# Refining a nanobody against translation initiation factor SUI1

The target is translation initiation factor SUI1 from Pleistophoridae.

Target sequence: MSHELTPMDNEKQIHVRIQQIYGKKKVTTITGIEDEMITDILKELRRKLSCGGNLSKDKKVVQLQGDYSFSIGDVLGRMLGDVKIVVHGKK

Starting nanobody, numbered sequentially: QVQLVESGGGLVQPGRSLRLSCAASGYTSIIFLMAWYRQAPGKQRELVASITYRGRTKYADSVKGRFTISRDNGKNTVYLQMNSLKPEDTAVYYCNVRPGDYWGQGTQVTVSS

Folding the sequences together gives this model.
């Protein structure tokens, strides 16, 4: 029996998108975070970025108030380490 | 590189206690989740307990009230206090940390007369 069979190669990725909502307001959405960590990751992101945010109703999506497309990759990389992060549609 | 060093396993009589420890070295980001899994011969690996960075815990039903998980965030170390051990707790116990899904080598716990 071997426990080295749990590598990071399962194509699980964290995806970041910017969405424009009513008016000129923008939100940053983050998907792909495991259920066990997502609440703690939301709280740490709100602290590091000094922003508002919440989880979607199904608790699968982090929503941050504002457009963090240019900074979010670095912040997530430092927080999560060796995890693949894809930032879509940078401005 | 990330290394997980487990300790505290052994052979004990039913009703006795053991305390497992696992220290993560080389991990430079936040360890959001630390967990203990176990695997008995012929069975699938199962979650025993987990603890998040903010201290939120989960336990398998079979160990609730007997096992306690805790962590020291300053040392990147997770502990499992195992009280009232039963023969059914006999397994290899593995430490797991996430993100990154790193695993220790496992430590044998044997509960037998």
């Amino acid at each position: 029996m071997s426990h080295e069979l749990t590598p990071m190669d399962n194509e699980k990725q964290i995806h970041v998108r910017i969405q424009q909502i009513y008016g000129k307001k923008k939100v940053t959405t983050i998907t792909g975070i495991e259920d066990e960590m997502i609440t703690d990751i939301l709280k740490e992101l709100r602290r590091k970025l000094s922003c508002g945010g919440n989880l979607s109703k199904d608790k699968k999506v982090v929503q941050l108030q504002g457009d963090y497309s240019f900074s979010i990759g670095d912040v997530l990389g430092r927080m999560l380490g060796d995890v693949k992060i894809v930032v879509h549609g940078k401005k | 590189q990330v290394q997980l060093v487990e300790s505290g396993g052994g052979l004990v009589q039913p009703g006795r206690s053991l305390r497992l420890s696992c220290a993560a070295s080389g991990y430079t980001s936040i360890i959001f989740l630390m967990a203990w899994y176990r695997q008995a011969p012929g069975k699938q690996r199962e979650l025993v307990a987990s603890i998040t960075y903010r201290g939120r815990t989960k336990y398998a039903d079979s160990v609730k009230g007997r096992f306690t998980i805790s962590r020291d965030n300053g040392k990147n170390t997770v502990y499992l206090q195992m009280n009232s051990l039963k023969p059914e707790d006999t397994a290899v116990y593995y430490c797991n940390v996430r993100p990154g899904d790193y695993w220790g080598q496992g430590t044998q716990v044997t509960v037998s007369s």

All structures and binding effects here are computed rather than measured, and may be mistaken.

## Round 1: R54S + D101E

In the nanobody's CDR2, R54 contacts target D40 and lies near the like charge of target K43, while D101 in CDR3 grazes target M8. Computed binding is essentially unchanged, so the starting design remains the incumbent, the best so far.

S54 adds a hydrogen bond to target D40, and binder K58 gains a salt bridge to target E36. Lost contacts with target M79, L80 and V83 may offset these gains.

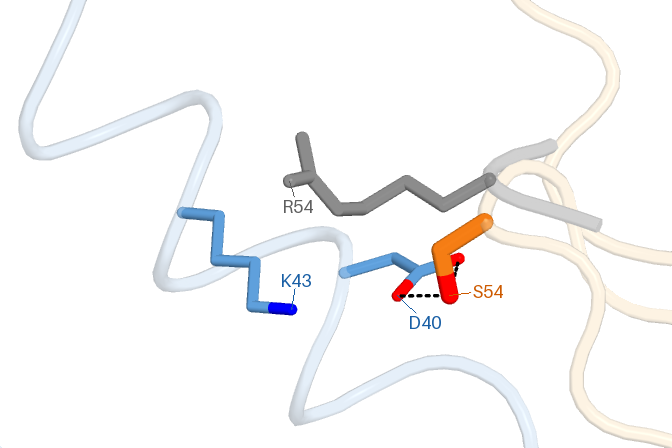
R54S beside target D40 and K43, with the old side chain gray, the new one orange and target residues blue. Here and below, any dashes link polar atoms that lie close in one sampled model; some don't hold up in repeat predictions, and the text doesn't count them.

## Round 2: R56S + G100Y

R56 in CDR2 forms a salt bridge with target D40, and G100 in CDR3 brushes target V83. The pair is expected to reduce affinity greatly.

S56 has no stable partner, while Y100 rests against target G81 and D82. The lost charge pair or the replacement of a flexible glycine with a bulky ring could be responsible.

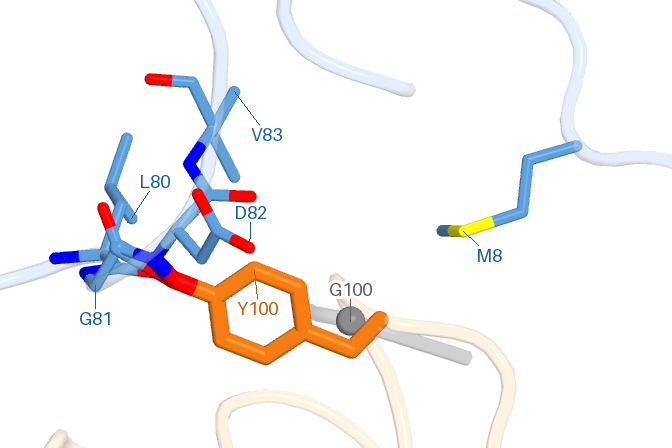
G100Y near target G81, D82 and V83.

## Round 3: T52F + G100Y

T52 in CDR2 hydrogen-bonds to target D40, and binder G100 lies at the edge of target V83. Computed binding goes down sharply.

The variant cannot be placed reliably on the target. Phenylalanine lacks the hydroxyl that suits an aspartate partner, but G100Y also appears in round 2, so either substitution may be at fault.

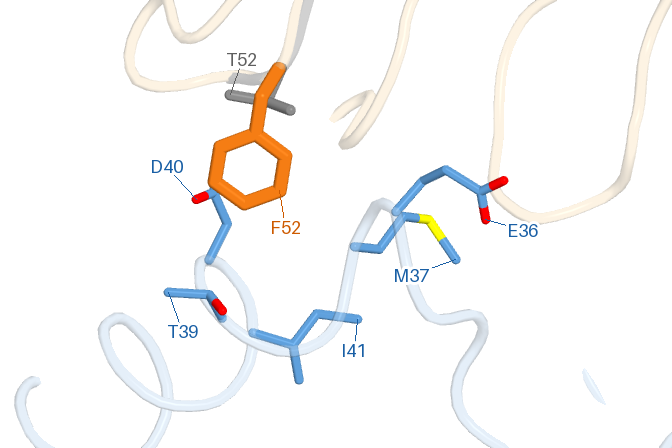
T52F laid onto the incumbent's pose, near target E36, M37 and D40.

## Round 4: S29L + I30Q

In CDR1, S29 touches target L80, while I30 lies against target E44 and shares a backbone hydrogen bond with target M79. Together the substitutions are expected to reduce affinity severely.

No dependable binding arrangement emerges. A larger residue at 29 or a polar one at 30 may unsettle the loop's fit.

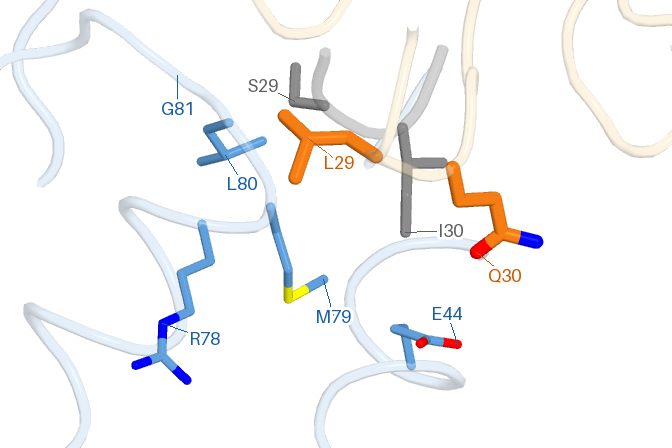
S29L + I30Q near target E44, M79 and L80.

## Round 5: R98M + G100F

In CDR3, R98 makes a salt bridge with target E34, and G100 skims target V83. Computed binding goes down.

The nanobody docks differently, with M98 against target E44 and M79. F100 meets target D40 and K43 and makes a backbone hydrogen bond to target E44. These contacts apparently do not repay the loss of the original arrangement and its charge pair.

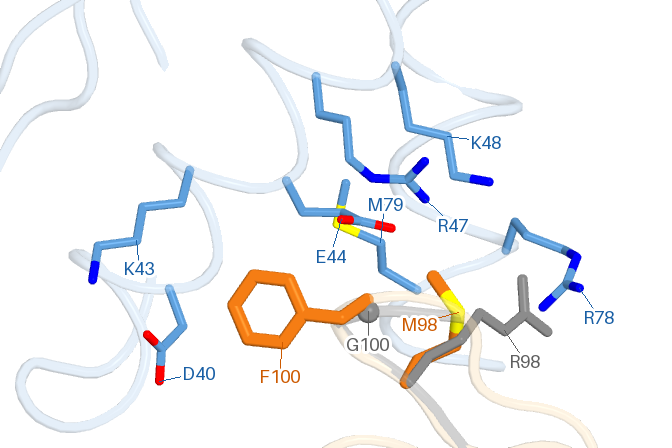
R98M + G100F near target D40, K43, E44 and M79, with the old binder laid onto the new pose.

## Round 6: P99F + Y102F

P99 in CDR3 nestles against the hydrophobic target residues M37, L80 and V83, while binder Y102 just reaches target D82. Computed binding goes down steeply.

The complex is too uncertain to show new contacts. A compact, rigid proline may fit this patch better than phenylalanine, although the loss of the tyrosine hydroxyl could also matter.

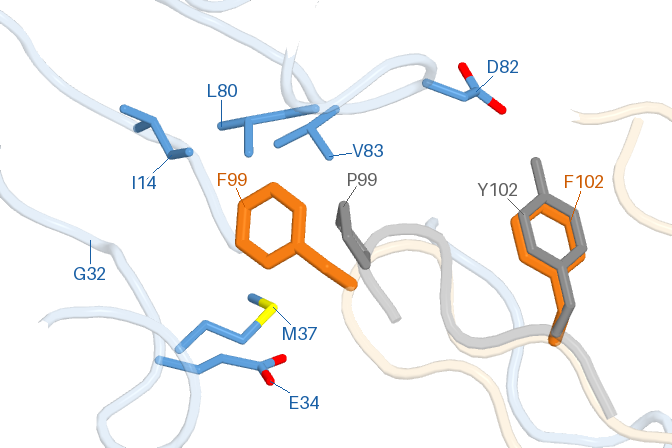
P99F + Y102F laid onto the incumbent's pose, near target M37, L80, D82 and V83.

## Round 7: S29Y + I30R

Binder S29 contacts target L80, and its neighbor I30 contacts target E44 and M79. This combination is expected to reduce affinity greatly.

Arginine could in principle pair with target E44, but no trustworthy pose results. As in round 4, added bulk at 29 or loss of the hydrophobic isoleucine may be the cause.

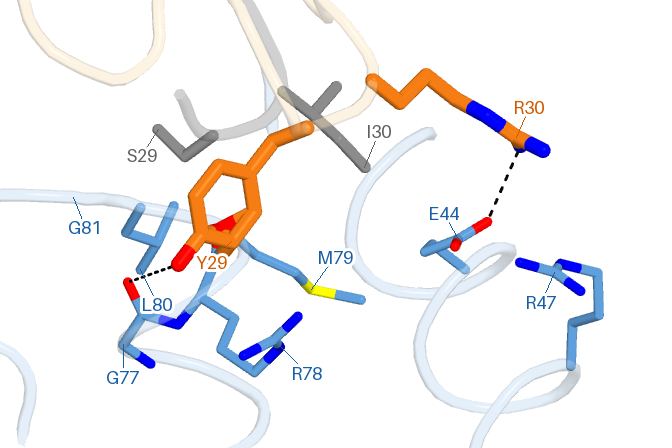
S29Y + I30R near target E44, R78, M79 and L80.

## Round 8: R54N + D101K

Binder R54 lies against target D40 and K43, and binder D101 lightly touches target M8. Computed binding holds about level, and the incumbent stays.

N54 hydrogen-bonds to target D40, and K101 contacts target D9. Since even a charge reversal is tolerated here, position 101 probably contributes little.

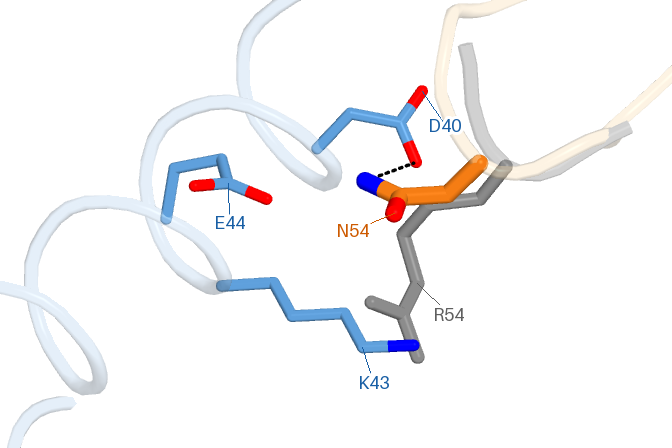
R54N beside target D40, K43 and E44.

## Round 9: S29R + L33M

In CDR1, S29 meets target L80, and L33 covers target E36 and M37. The substitutions are expected to reduce affinity.

M33 keeps the same partners, while R29 hydrogen-bonds to the backbone of target R78 and lies along M79 to G81. However, the pose shifts: binder I30 loses its backbone bond, and binder P99 leaves target M37 and V83. The new contacts seem to be worth less than those displaced.

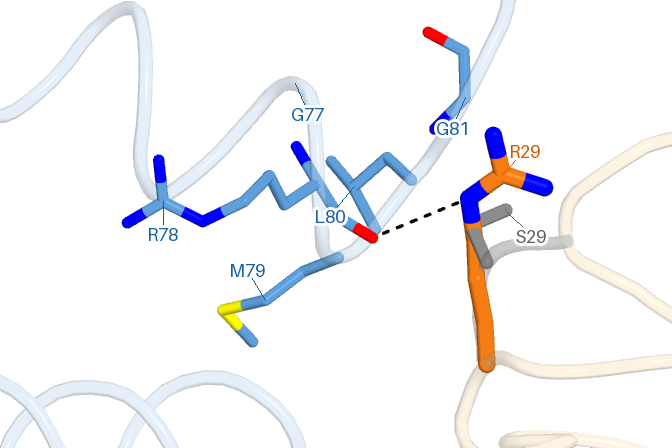
S29R alongside target R78, M79, L80 and G81.

## Round 10: T52S + R54S

Binder T52 and the backbone of R54 both hydrogen-bond to target D40, with the arginine close to target K43. Computed binding goes up, and this variant becomes the incumbent.

Both serines hydrogen-bond to target D40, binder Y53 settles against it, and binder K58 forms a salt bridge with target E36, although some CDR1 and CDR3 contacts lapse. Small hydroxyl side chains plausibly surround the aspartate without repelling the nearby lysine. R54S brings no gain alongside D101E in round 1, so T52S or the pairing may be what matters.

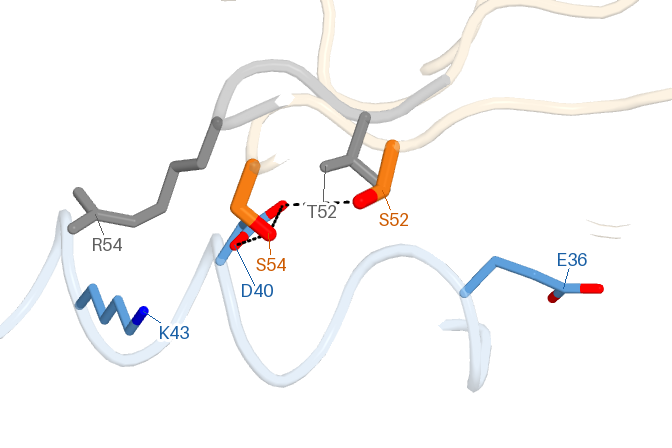
T52S + R54S near target E36, D40 and K43.

## Round 11: Y53L + R56S

In the new incumbent, Y53 rests on target D40 and bonds to it through the backbone, while R56 now touches only target T39. The pair is expected to enhance affinity and is carried forward.

L53 preserves the tyrosine's contacts, and S56 has no lasting partner. Binder S29, I30 and P99 regain their contacts with target L80, M79 and M37, respectively, suggesting that a slimmer CDR2 lets the other loops seat. Unlike in round 2, R56S sacrifices no salt bridge and comes without G100Y, and either difference could explain the contrast.

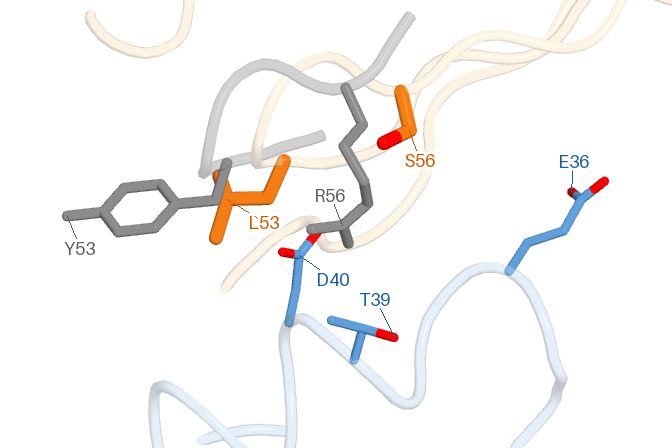
Y53L + R56S near target E36, T39 and D40.

## Round 12: S29G + L33V

Binder S29 sits against target L80, and binder L33 against target E36 and M37. With both shortened, computed binding goes up, giving a new incumbent.

G29 only brushes target R78 and M79, and V33 retains just target E36. Binder K58 still touches that glutamate but loses its salt bridge. The contacts do not explain the gain, though smaller residues might ease strain in CDR1.

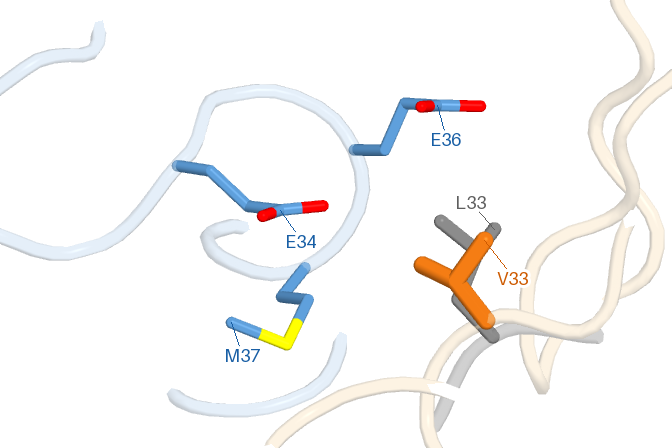
L33V near target E34, E36 and M37.

## Round 13: P99Y + D101F

Binder P99 occupies the patch formed by target M37, L80 and V83, while binder D101 has no consistent partner. Computed binding goes down markedly.

The pose shifts, leaving Y99 grazing target E34 and F101 grazing target L5, D9 and N10. Loss of the hydrophobic contact is the likely cost, consistent with the other aromatic replacement of P99 in round 6.

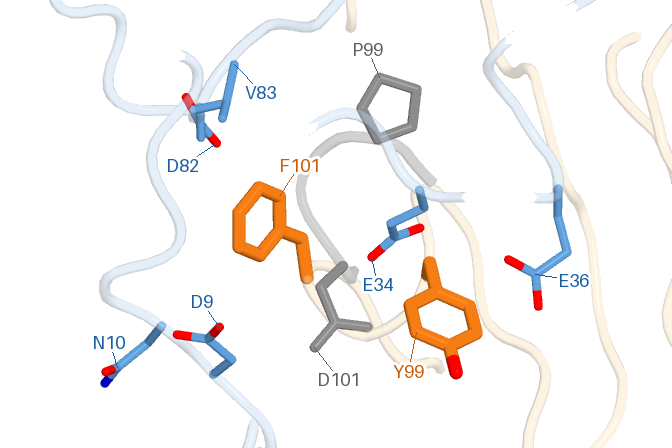
P99Y + D101F near target D9, N10, E34 and V83, with the old binder laid onto the new pose.

## Round 14: L53R + S54Q

Binder L53 and S54 both hold target D40 through backbone hydrogen bonds, and the serine adds its hydroxyl. Replacing them is expected to reduce affinity.

R53 makes only glancing contact with target D40 and E44, and Q54 touches the aspartate without bonding to it. The longer side chains appear to disrupt the hydrogen-bond network.

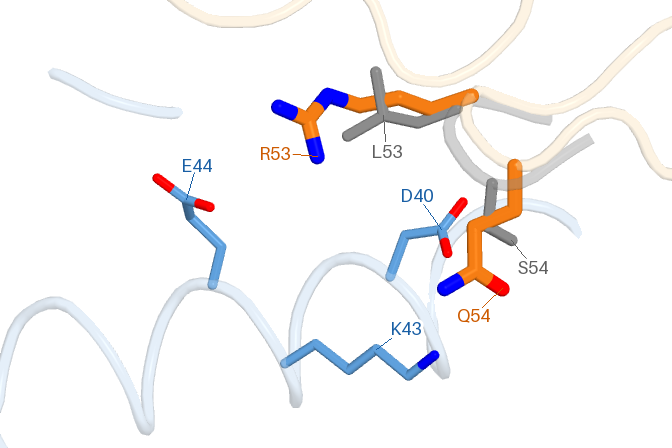
L53R + S54Q near target D40, K43 and E44.

## Round 15: F32P + Y102I

F32 in CDR1 sits among target M37, D40, I41, E44, M79 and L80, and binder Y102 now hydrogen-bonds to target D82. Computed binding goes down drastically.

No credible pose is found. Proline probably cannot fill the aromatic ring's space between the target helices, and isoleucine has no hydroxyl to offer, but the two effects cannot be separated.

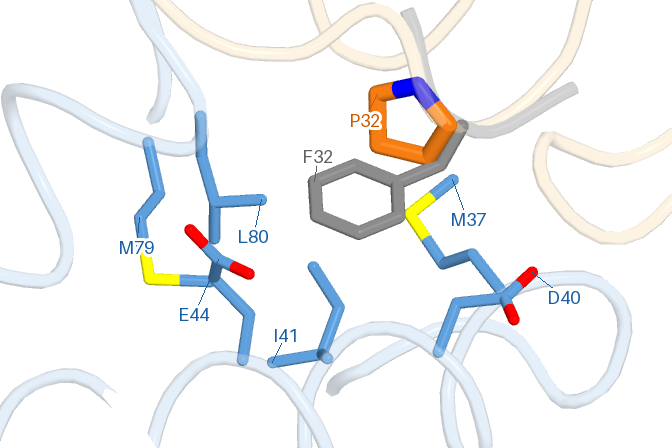
F32P among target M37, I41, M79 and L80.

## Round 16: L53K + R98N

Binder L53 lies against target D40, while binder R98 now forms salt bridges with target E34 and E36. These substitutions are expected to reduce affinity substantially.

K53 keeps only the backbone bond to target D40, and N98 scarcely reaches target E34 and M37. As in round 5, removing the positive charge from this acidic patch is a likely cause, though the lost leucine contact may contribute.

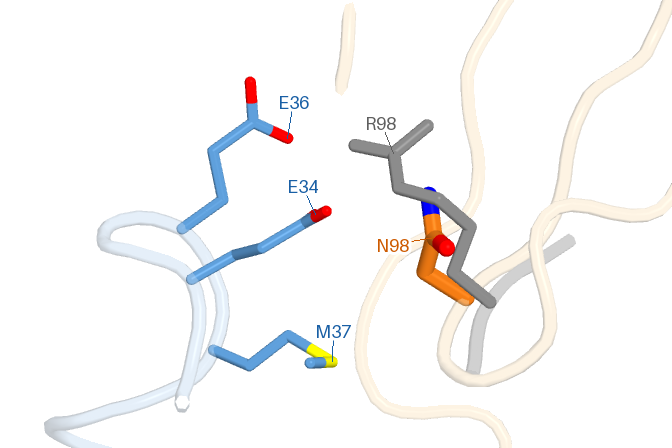
R98N near target E34, E36 and M37.

## Round 17: S52Y + S54F

Both CDR2 serines hydrogen-bond to target D40. With aromatic rings in their place, computed binding goes down sharply.

Y52 bonds to target E36 instead, F54 leans on target D40 and K43, and binder L53 loses its hold on the aspartate. The rings probably keep the loop from closing around it, which would also fit T52F in round 3.

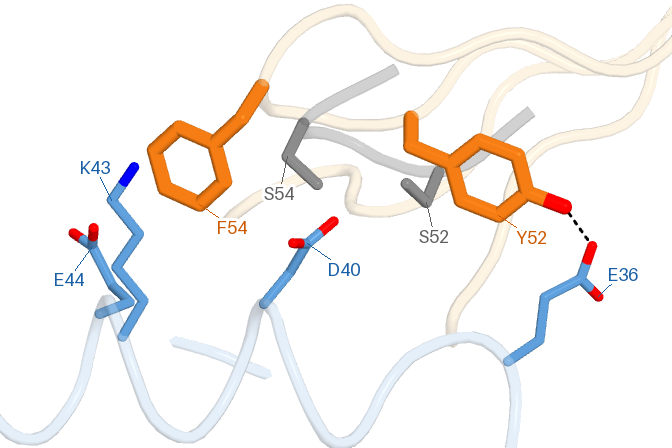
S52Y + S54F near target E36, D40 and K43.

## Round 18: V33R + D101I

Binder V33 touches target E36, and binder D101 makes no persistent contact. Expected affinity is about the same, so the incumbent is retained.

R33 forms a salt bridge with target E36 and reaches target M37, while I101 meets target E11. Binder K58 also pairs with target E36, but binder R98 loses its bridge to it. The glutamate may simply be trading partners.

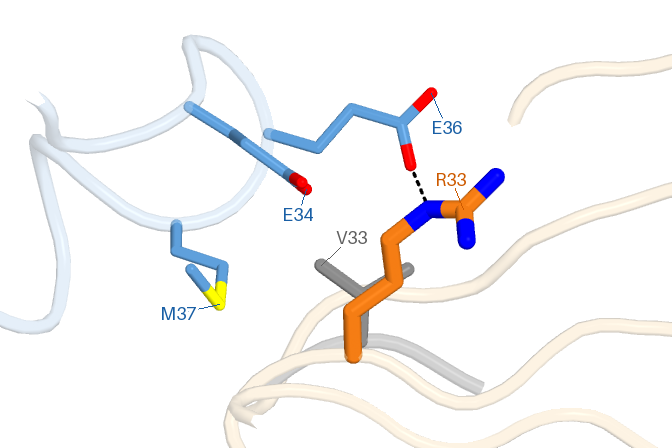
V33R near target E34, E36 and M37.

## The final design and what the target favors

The best design overall is the incumbent from round 12, carrying S29G + L33V + T52S + Y53L + R54S + R56S. Together these are expected to enhance affinity greatly over the start, and the interface is predicted with confidence.

Final sequence: QVQLVESGGGLVQPGRSLRLSCAASGYTGIIFVMAWYRQAPGKQRELVASISLSGSTKYADSVKGRFTISRDNGKNTVYLQMNSLKPEDTAVYYCNVRPGDYWGQGTQVTVSS

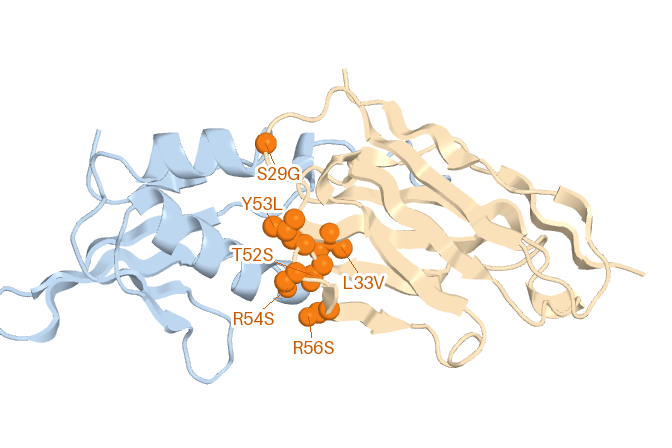
The final complex, with the target pale blue, the binder pale orange and side chains that differ from the start as orange spheres.

The predictions favor a compact CDR2 around target D40, with serines at binder positions 52 and 54 and a leucine at 53 that bonds through its backbone. They also favor hydrophobic contact with the surface around target M37 and L80, supplied by the binder's aromatic F32 and compact P99. Beside these, binder I30 rests on target E44 and pairs with the backbone of target M79.

The acidic target residues E34 and E36 appear to suit an arginine at binder position 98, while an extra one at 33 brings no evident gain. Hydroxyls serve the acids too, with binder S50 bonding to target E36 and binder Y102 to target D82. Small residues are favored at binder positions 29, 33 and, once its salt bridge is gone, 56, while 101 seems tolerant.

The predictions disfavor aromatic rings at binder positions 52, 54, 99 and 100, large residues at 29, long basic ones at 53, and replacement of I30, F32 or R98. Because the substitutions come in pairs, these single-position preferences remain inferences. Overall, computed binding benefits more from trimming side chains around the existing anchors than from adding bulk to reach new contacts.